# Tuning a minibinder against archaeal ribosomal protein uL24

Target, large ribosomal subunit protein uL24: MKSPESTSKQPASAKPRKQRKWLYNMPLHRKQNLVSAMLSKELKDKFKKNSMPLRKGDEVKVLRGDFKGTTGEVSRIDLKNSKIYVTSVTSTKVDGTSVERPVRASNLMITNLDLEDQKRRNMLEKSGVEE

Starting minibinder: SLQNKIDYLELYIETYKQSAEEEGDEEGMAFFEDLERILEAIKNGDPDEAERLLFEFVQKIQRAGALEIIFAMAYMAYQIIMEMQQ

Folding the sequences together gives this model.
Amino acid sequence: MKSPESTSKQPASAKPRKQRKWLYNMPLHRKQNLVSAMLSKELKDKFKKNSMPLRKGDEVKVLRGDFKGTTGEVSRIDLKNSKIYVTSVTSTKVDGTSVERPVRASNLMITNLDLEDQKRRNMLEKSGVEE
Amino acid sequence: SLQNKIDYLELYIETYKQSAEEEGDEEGMAFFEDLERILEAIKNGDPDEAERLLFEFVQKIQRAGALEIIFAMAYMAYQIIMEMQQ
Repeated sequence: MKSPESTSKQPASAKPRKQRKWLYNMPLHRKQNLVSAMLSKELKDKFKKNSMPLRKGDEVKVLRGDFKGTTGEVSRIDLKNSKIYVTSVTSTKVDGTSVERPVRASNLMITNLDLEDQKRRNMLEKSGVEE
Repeated sequence: SLQNKIDYLELYIETYKQSAEEEGDEEGMAFFEDLERILEAIKNGDPDEAERLLFEFVQKIQRAGALEIIFAMAYMAYQIIMEMQQ
């Protein structure tokens, strides 16, 4: 409401500094907590974005670790622990059952986006059209 | 650009809201809905209202001990609001 800030009664520095101080109490140093992965070159060029939040159904390639080079589909996203599960990234337990191994988003590259969600598709197409 | 940052924030909110819904995380859903209200104020060109909502939201998520991803998105919103007020 009062954008010009009838706050002119307050020194300009007082208001901005108070609001910026509450921001400093945020744990802003944890960059990897966004659970996003880089896009492949083709997708970067198509959508003009370097990275995207991961979604169940996206196709990804593992960039490093024991499963480097493996491709698969995102089967589950654990936001609480920042872990991604990929269909082809599994290990076999002693009893013979297959268990999905978690991967961090920073070790993944998106090779194909799941656009079944109309909202996601519209947002991505809107960005490209804006060019 | 500022519009790109707004589009990214919207995309993150929608993506993670869907993930929270699939896992039945109702607390997360409530936080993402609060973020949507902040985003709507941003999209309506009302950065002062967005800032007021964001201030209340940050106090709420700090008190609740919300997930770090919620704090990261609050910071994204803050950066957008500050650009709008320049």

The binder's first helix lies across target L34, V35 and P53, a hydrophobic patch bordered by basic residues such as K49 and R55. Its third and fourth helices reach target W22 and L23, and the fourth also covers L34.

All structures and outcomes here are computed rather than measured, with each change in binding reflecting how a predictive model rates the interface. Mutations are always made in the binder, on the running best.

## Variant 1

Q: Binder Q62, in the third helix, grazes target N25 and M26. What does Q to R at position 62 do?

A: Computed binding holds about level, so Q62 stays. Arginine finds no steady partner, and binder L54 and Y78 leave target W22 at no apparent cost.

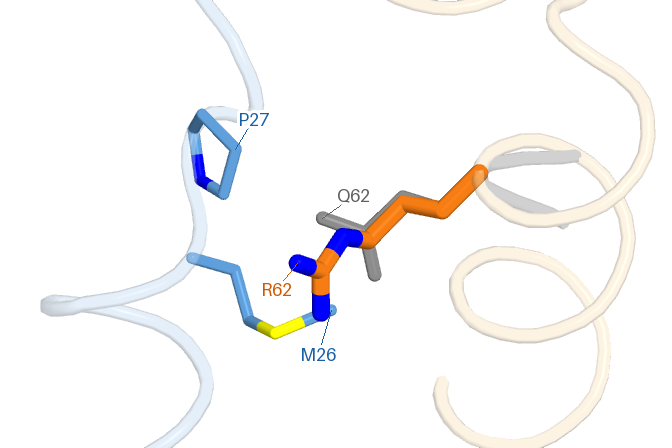
Q to R at position 62, with the old side chain gray, the new one orange, and target M26 and P27 blue. Dashes in these pictures mark polar contacts in a single prediction; the text goes by what most predictions agree on, which may be fewer bonds.

## Variant 2

Q: Binder F55, in the third helix, rests against target W22. How does F to Y at position 55 fare?

A: It ranks about the same and is not kept. Tyrosine also meets W22, suggesting that the ring does the work and the hydroxyl adds little.

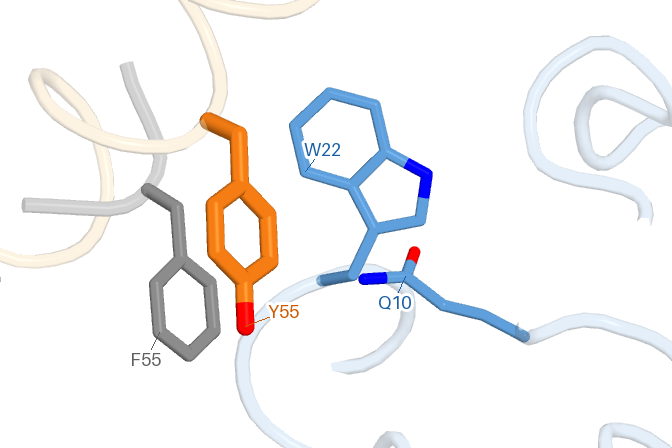
F to Y at position 55, with target Q10 and W22.

## Variant 3

Q: Binder E23, in the first helix, brushes target I77 and D78. What follows from E to D at position 23?

A: The ranking hardly moves, and E23 remains. The shorter acid makes no lasting contact, but there is probably little to lose in this pose.

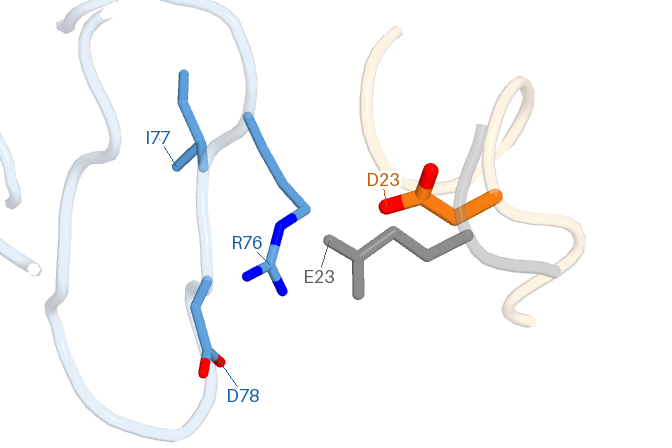
E to D at position 23, with target R76, I77 and D78.

## Variant 4

Q: Binder L67, in the loop before the fourth helix, lies against target K80. What does L to P at position 67 do?

A: Computed binding goes up, making this the running best. Proline keeps the K80 contact, and binder F32 now meets target L79. Proline restricts the backbone, which may steady the entry into the helix.

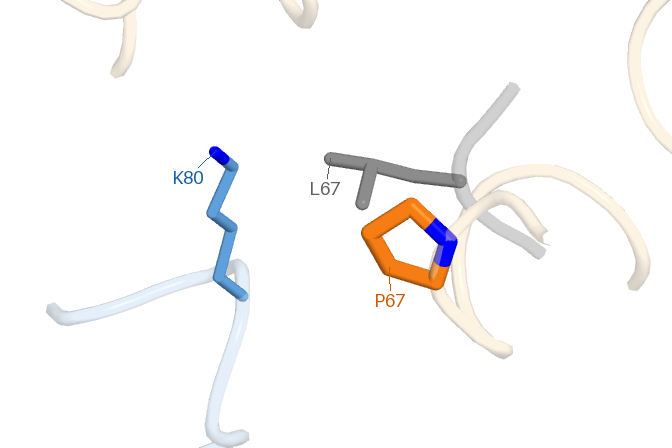
L to P at position 67, with target K80.

## Variant 5

Q: Binder E10, in the first helix, touches target M123 and forms a salt bridge with K126. Binder I69, in the fourth, contacts target L34, V35 and L79. How do E to Y at position 10 and I to E at position 69 fare together?

A: The pair ranks far worse and is dropped. No reliable pose emerges. Losing a salt bridge and putting charge against a hydrophobic patch could both hurt, and their effects cannot be separated.

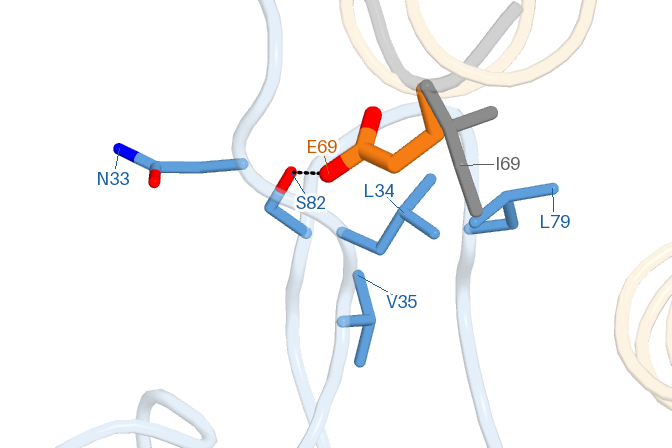
I to E at position 69, with target L34, V35 and L79.

## Variant 6

Q: Binder E22, in the first helix, forms a salt bridge with target R55. What happens with E to K at position 22?

A: Computed binding goes down, so E22 stays. Lysine puts a positive charge beside R55, probably turning attraction into repulsion. Binder T15 also loses touch with that arginine.

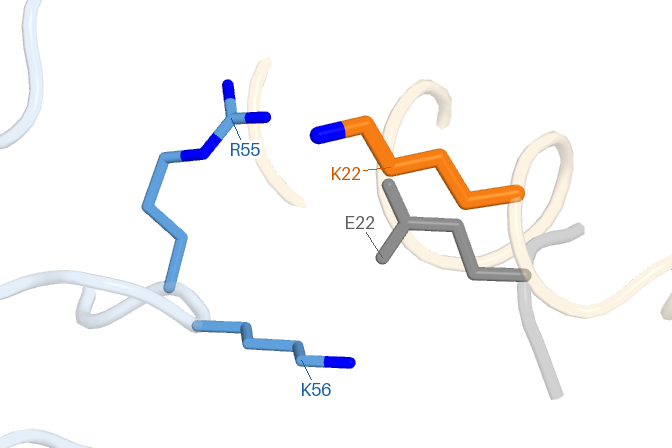
E to K at position 22, with target R55 and K56.

## Variant 7

Q: Binder Y75, in the fourth helix, leans on target L28. Where does Y to R at position 75 rank?

A: About level with the running best, which stands. Arginine contacts target L28 and Q32, and its long hydrocarbon stem may substitute for the ring.

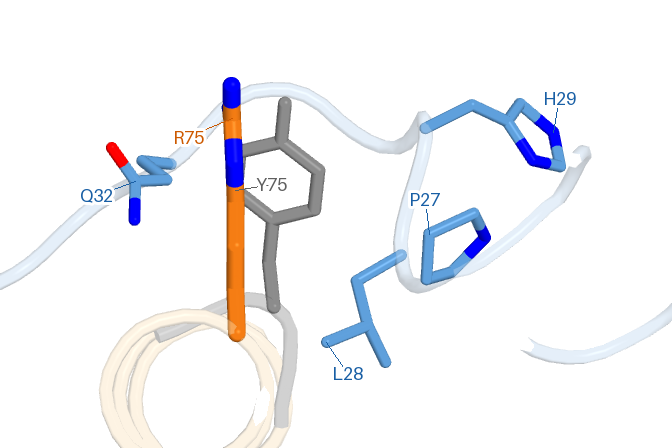
Y to R at position 75, with target L28 and Q32.

## Variant 8

Q: Binder Y12, in the first helix, contacts target L34 and P53 and hydrogen-bonds to S36. What does Y to A at position 12 do?

A: Computed binding is essentially unchanged, and Y12 is retained. Alanine only grazes P53, but binder Y8 leaves target K49 and S51 to take over the S36 hydrogen bond and meet P53. That may offset the missing ring.

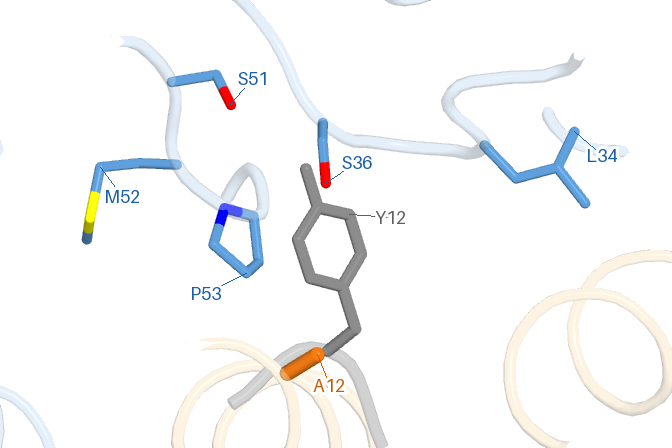
Y to A at position 12, with target L34, S36 and P53.

## Variant 9

Q: Binder Q85, at the end of the fourth helix, has no persistent target contact. What about Q to Y at position 85?

A: It ranks much the same and is set aside. Tyrosine finds no partner either, which likely explains the result.

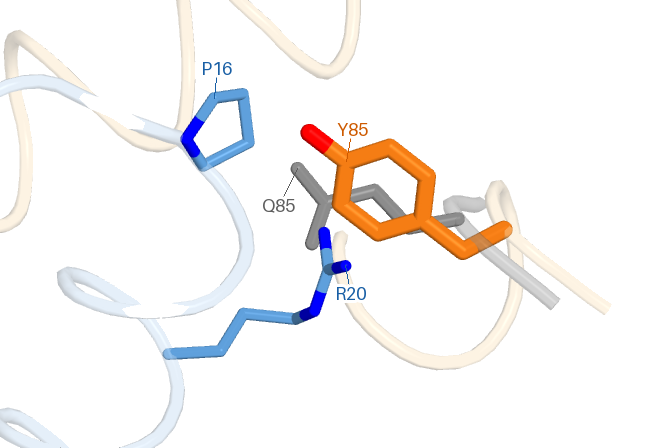
Q to Y at position 85, with target P16 and R20.

## Variant 10

Q: Binder E10 touches target M123 and pairs with K126, while binder E23 now forms a salt bridge with target R76. What follows from E to K at position 10 plus E to H at position 23?

A: Computed binding goes down sharply, and both glutamates stay. Lysine still touches M123, and histidine only skims target R76 and I77. Both salt bridges vanish, as does one between binder E14 and target K119. Lost charge pairing is the likely cause, though neither mutation can be singled out.

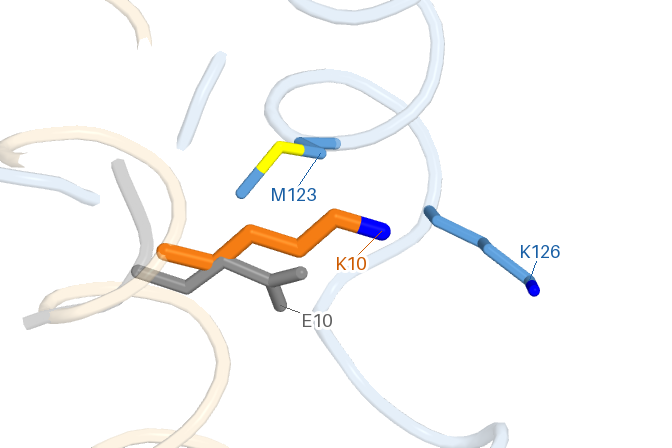
E to K at position 10, with target M123 and K126.

## Variant 11

Q: With binder E10 still contacting target M123 and K126, how does E to D at position 10 fare?

A: The ranking is about even, so E10 remains. Aspartate forms a salt bridge with target K119 instead, apparently a comparable partner.

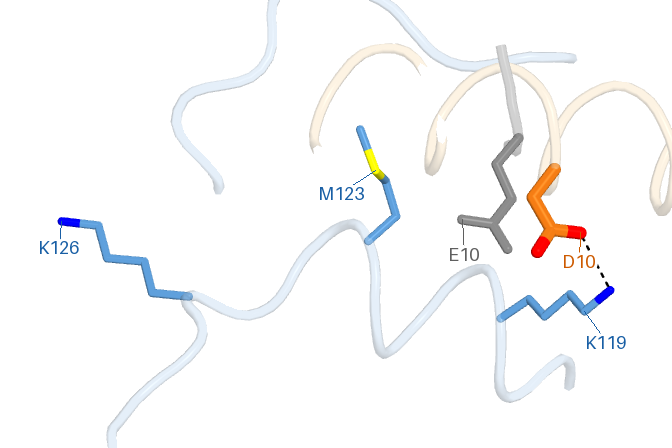
E to D at position 10, with target K119, M123 and K126.

## Variant 12

Q: Binder Y78, in the fourth helix, sits against target L23. What does Y to I at position 78 do?

A: Computed binding stays about where it is, and Y78 is kept. Isoleucine scarcely reaches L23, but new contacts may compensate: binder M82 meets target Y24, and binder E68 pairs with target R30.

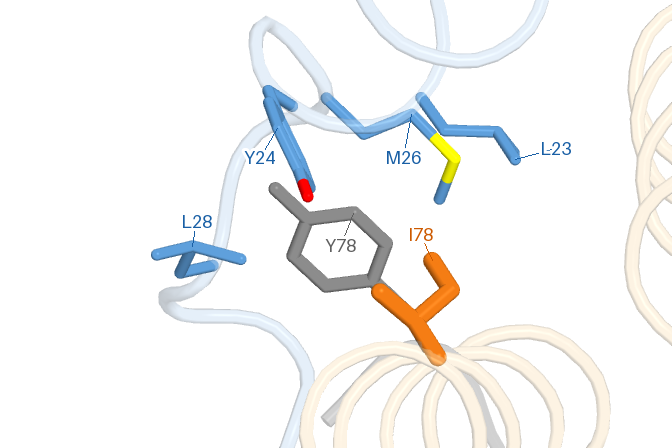
Y to I at position 78, with target L23 and Y24.

## Variant 13

Q: Binder S19, in the first helix, lightly touches target R55, I77 and L79. What happens with S to F at position 19?

A: The variant ranks far worse and is discarded. Phenylalanine presses against those same residues, while binder Y16 loses its hold on target L34. The ring may be too bulky to let the helix seat properly.

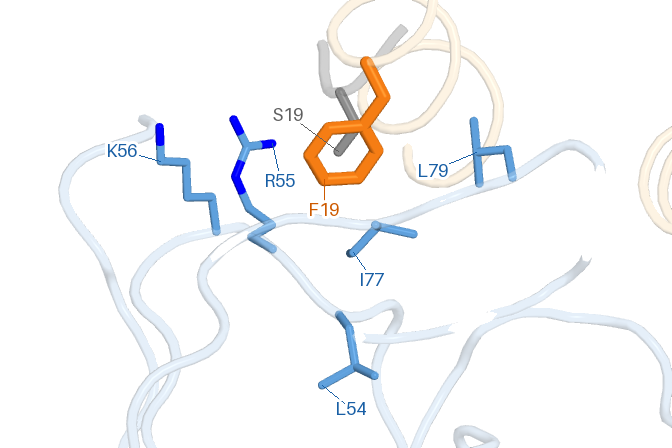
S to F at position 19, with target R55, I77 and L79.

## Variant 14

Q: Binder I69 contacts target L34, V35 and L79, while binder Q85 has no steady partner. How do I to R at position 69 and Q to E at position 85 fare together?

A: Computed binding goes down steeply, and neither is kept. The pose is too uncertain to read. Charge against the hydrophobic patch is the likelier cause, since position 85 tolerates tyrosine, but this variant does not isolate it.

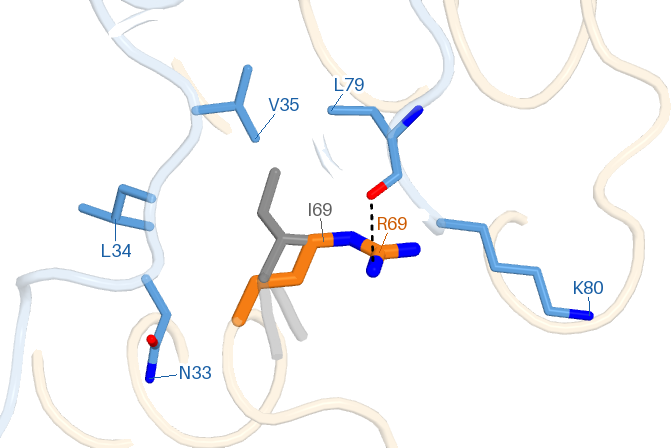
I to R at position 69, with target L34, V35 and L79.

## Variant 15

Q: Binder Y12 spans target L34, S36 and P53. What does Y to G at position 12 do?

A: It ranks worse, so Y12 stays. Glycine hardly meets P53, and binder Y8 moves in much as it does with alanine. The contacts do not explain the difference, but glycine's flexibility may weaken a helix that alanine supports.

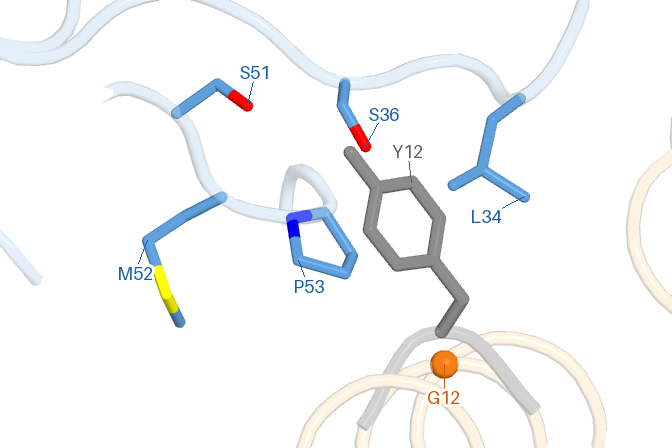
Y to G at position 12, with target L34, S36 and P53.

## Variant 16

Q: Binder I69 lies against target L34, V35 and L79. What follows from I to Y at position 69?

A: Computed binding goes up, and this becomes the running best. Tyrosine covers V35 and L79. Binder E68 gains a salt bridge and binder A72 a backbone hydrogen bond, both with target R30, although binder Y16 releases target L34. A large uncharged ring seems to suit the patch and may reseat the fourth helix.

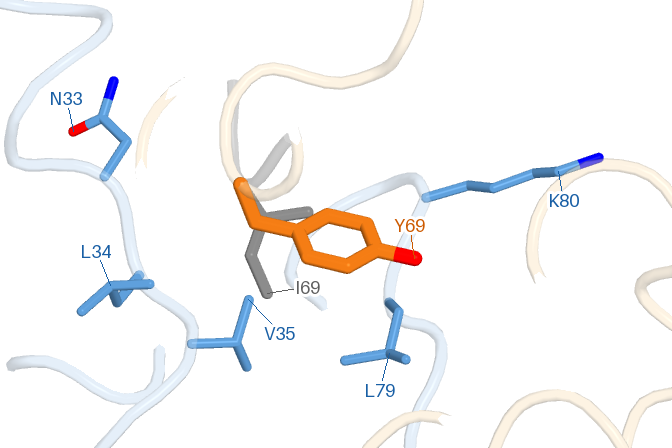
I to Y at position 69, with target L34, V35 and L79.

## Variant 17

Q: Binder D25, in the loop after the first helix, brushes target K80. How does D to G at position 25 fare?

A: It ranks worse and is not carried forward. Glycine has no steady contact, the pose shifts, and binder E23 loses its salt bridge with target R76. Aspartate may help hold the loop in shape.

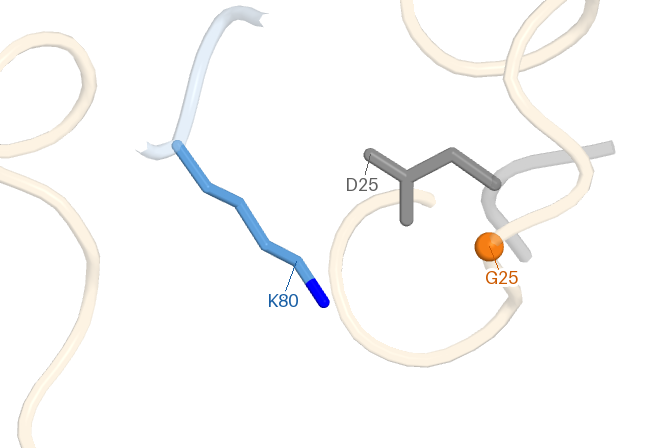
D to G at position 25, with target K80.

## Variant 18

Q: Binder Y8, in the first helix, touches target K49 and hydrogen-bonds to the backbone of target S51. Binder E51, in the third, forms a salt bridge with target R20. What do Y to D at position 8 and E to Q at position 51 do together?

A: The pair ranks better and becomes the running best. Aspartate forms a salt bridge with target K49. Glutamine stays against target R20 and hydrogen-bonds to Q19 and the P16 backbone, aided by an amide that can donate as well as accept. Either mutation, or both, could supply the gain.

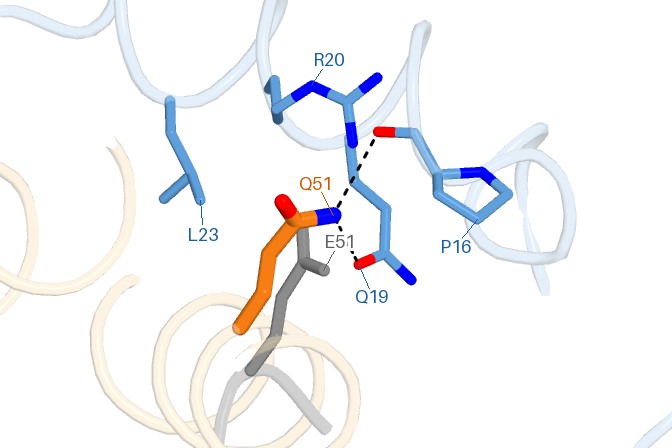
E to Q at position 51, with target P16, Q19 and R20.

## Variant 19

Q: Binder Y12 still rests on target L34, S36 and P53. What happens with Y to M at position 12?

A: Computed binding goes down, and Y12 is retained. Methionine reaches L34 and P53 but not S36. Unlike the alanine variant, this one has no binder Y8 to fill in, which may make losing the ring costlier.

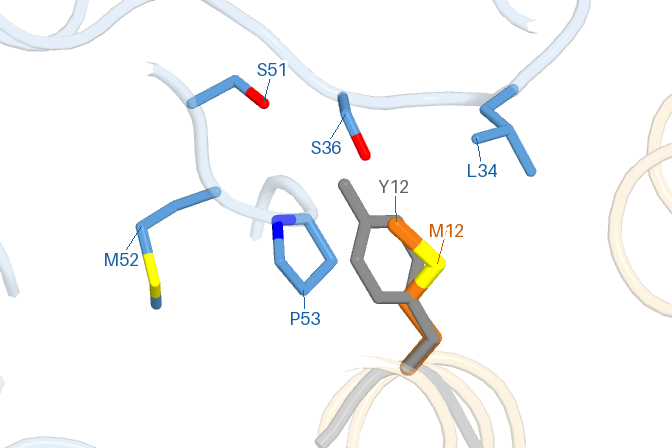
Y to M at position 12, with target L34, S36 and P53.

## The overall best

Variant 18 is the overall best. It carries binder D8, Q51, P67 and Y69, ranks far better than the start, and has a confidently predicted interface.

Final sequence: SLQNKIDDLELYIETYKQSAEEEGDEEGMAFFEDLERILEAIKNGDPDEAQRLLFEFVQKIQRAGAPEYIFAMAYMAYQIIMEMQQ

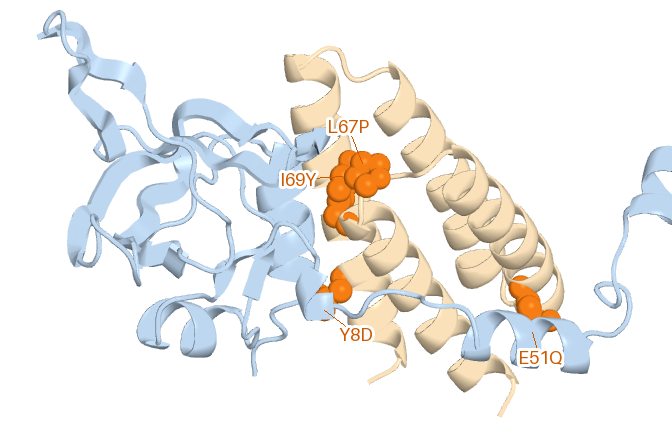
The final complex, with the target pale blue, the binder pale orange, and side chains that differ from the start as orange spheres.

## What this target wants

The predictions favor an uncharged, largely hydrophobic center. Binder L11, Y12, Y16 and Y69 together cover target L34, V35, M52, P53 and L79, while binder F55 and V58 cover target W22 and L23. Tyrosine outranks isoleucine at position 69, and either tested aromatic serves at 55.

Around the center, they favor acids facing basic residues: binder D8, E10, E22 and E23 pair with target K49, K126, R55 and R76, respectively. Binder Q51 adds hydrogen bonds, though it is tested only alongside D8. Proline suits binder position 67, and a small side chain suits 19.

In the binder, the predictions argue against bulk at 19, positive charge at 22, glycine at 12 or 25, and methionine at 12 once Y8 is gone. Charge at 69 and loss of the acids at 10 and 23 also look unfavorable, though that evidence comes only from paired mutations.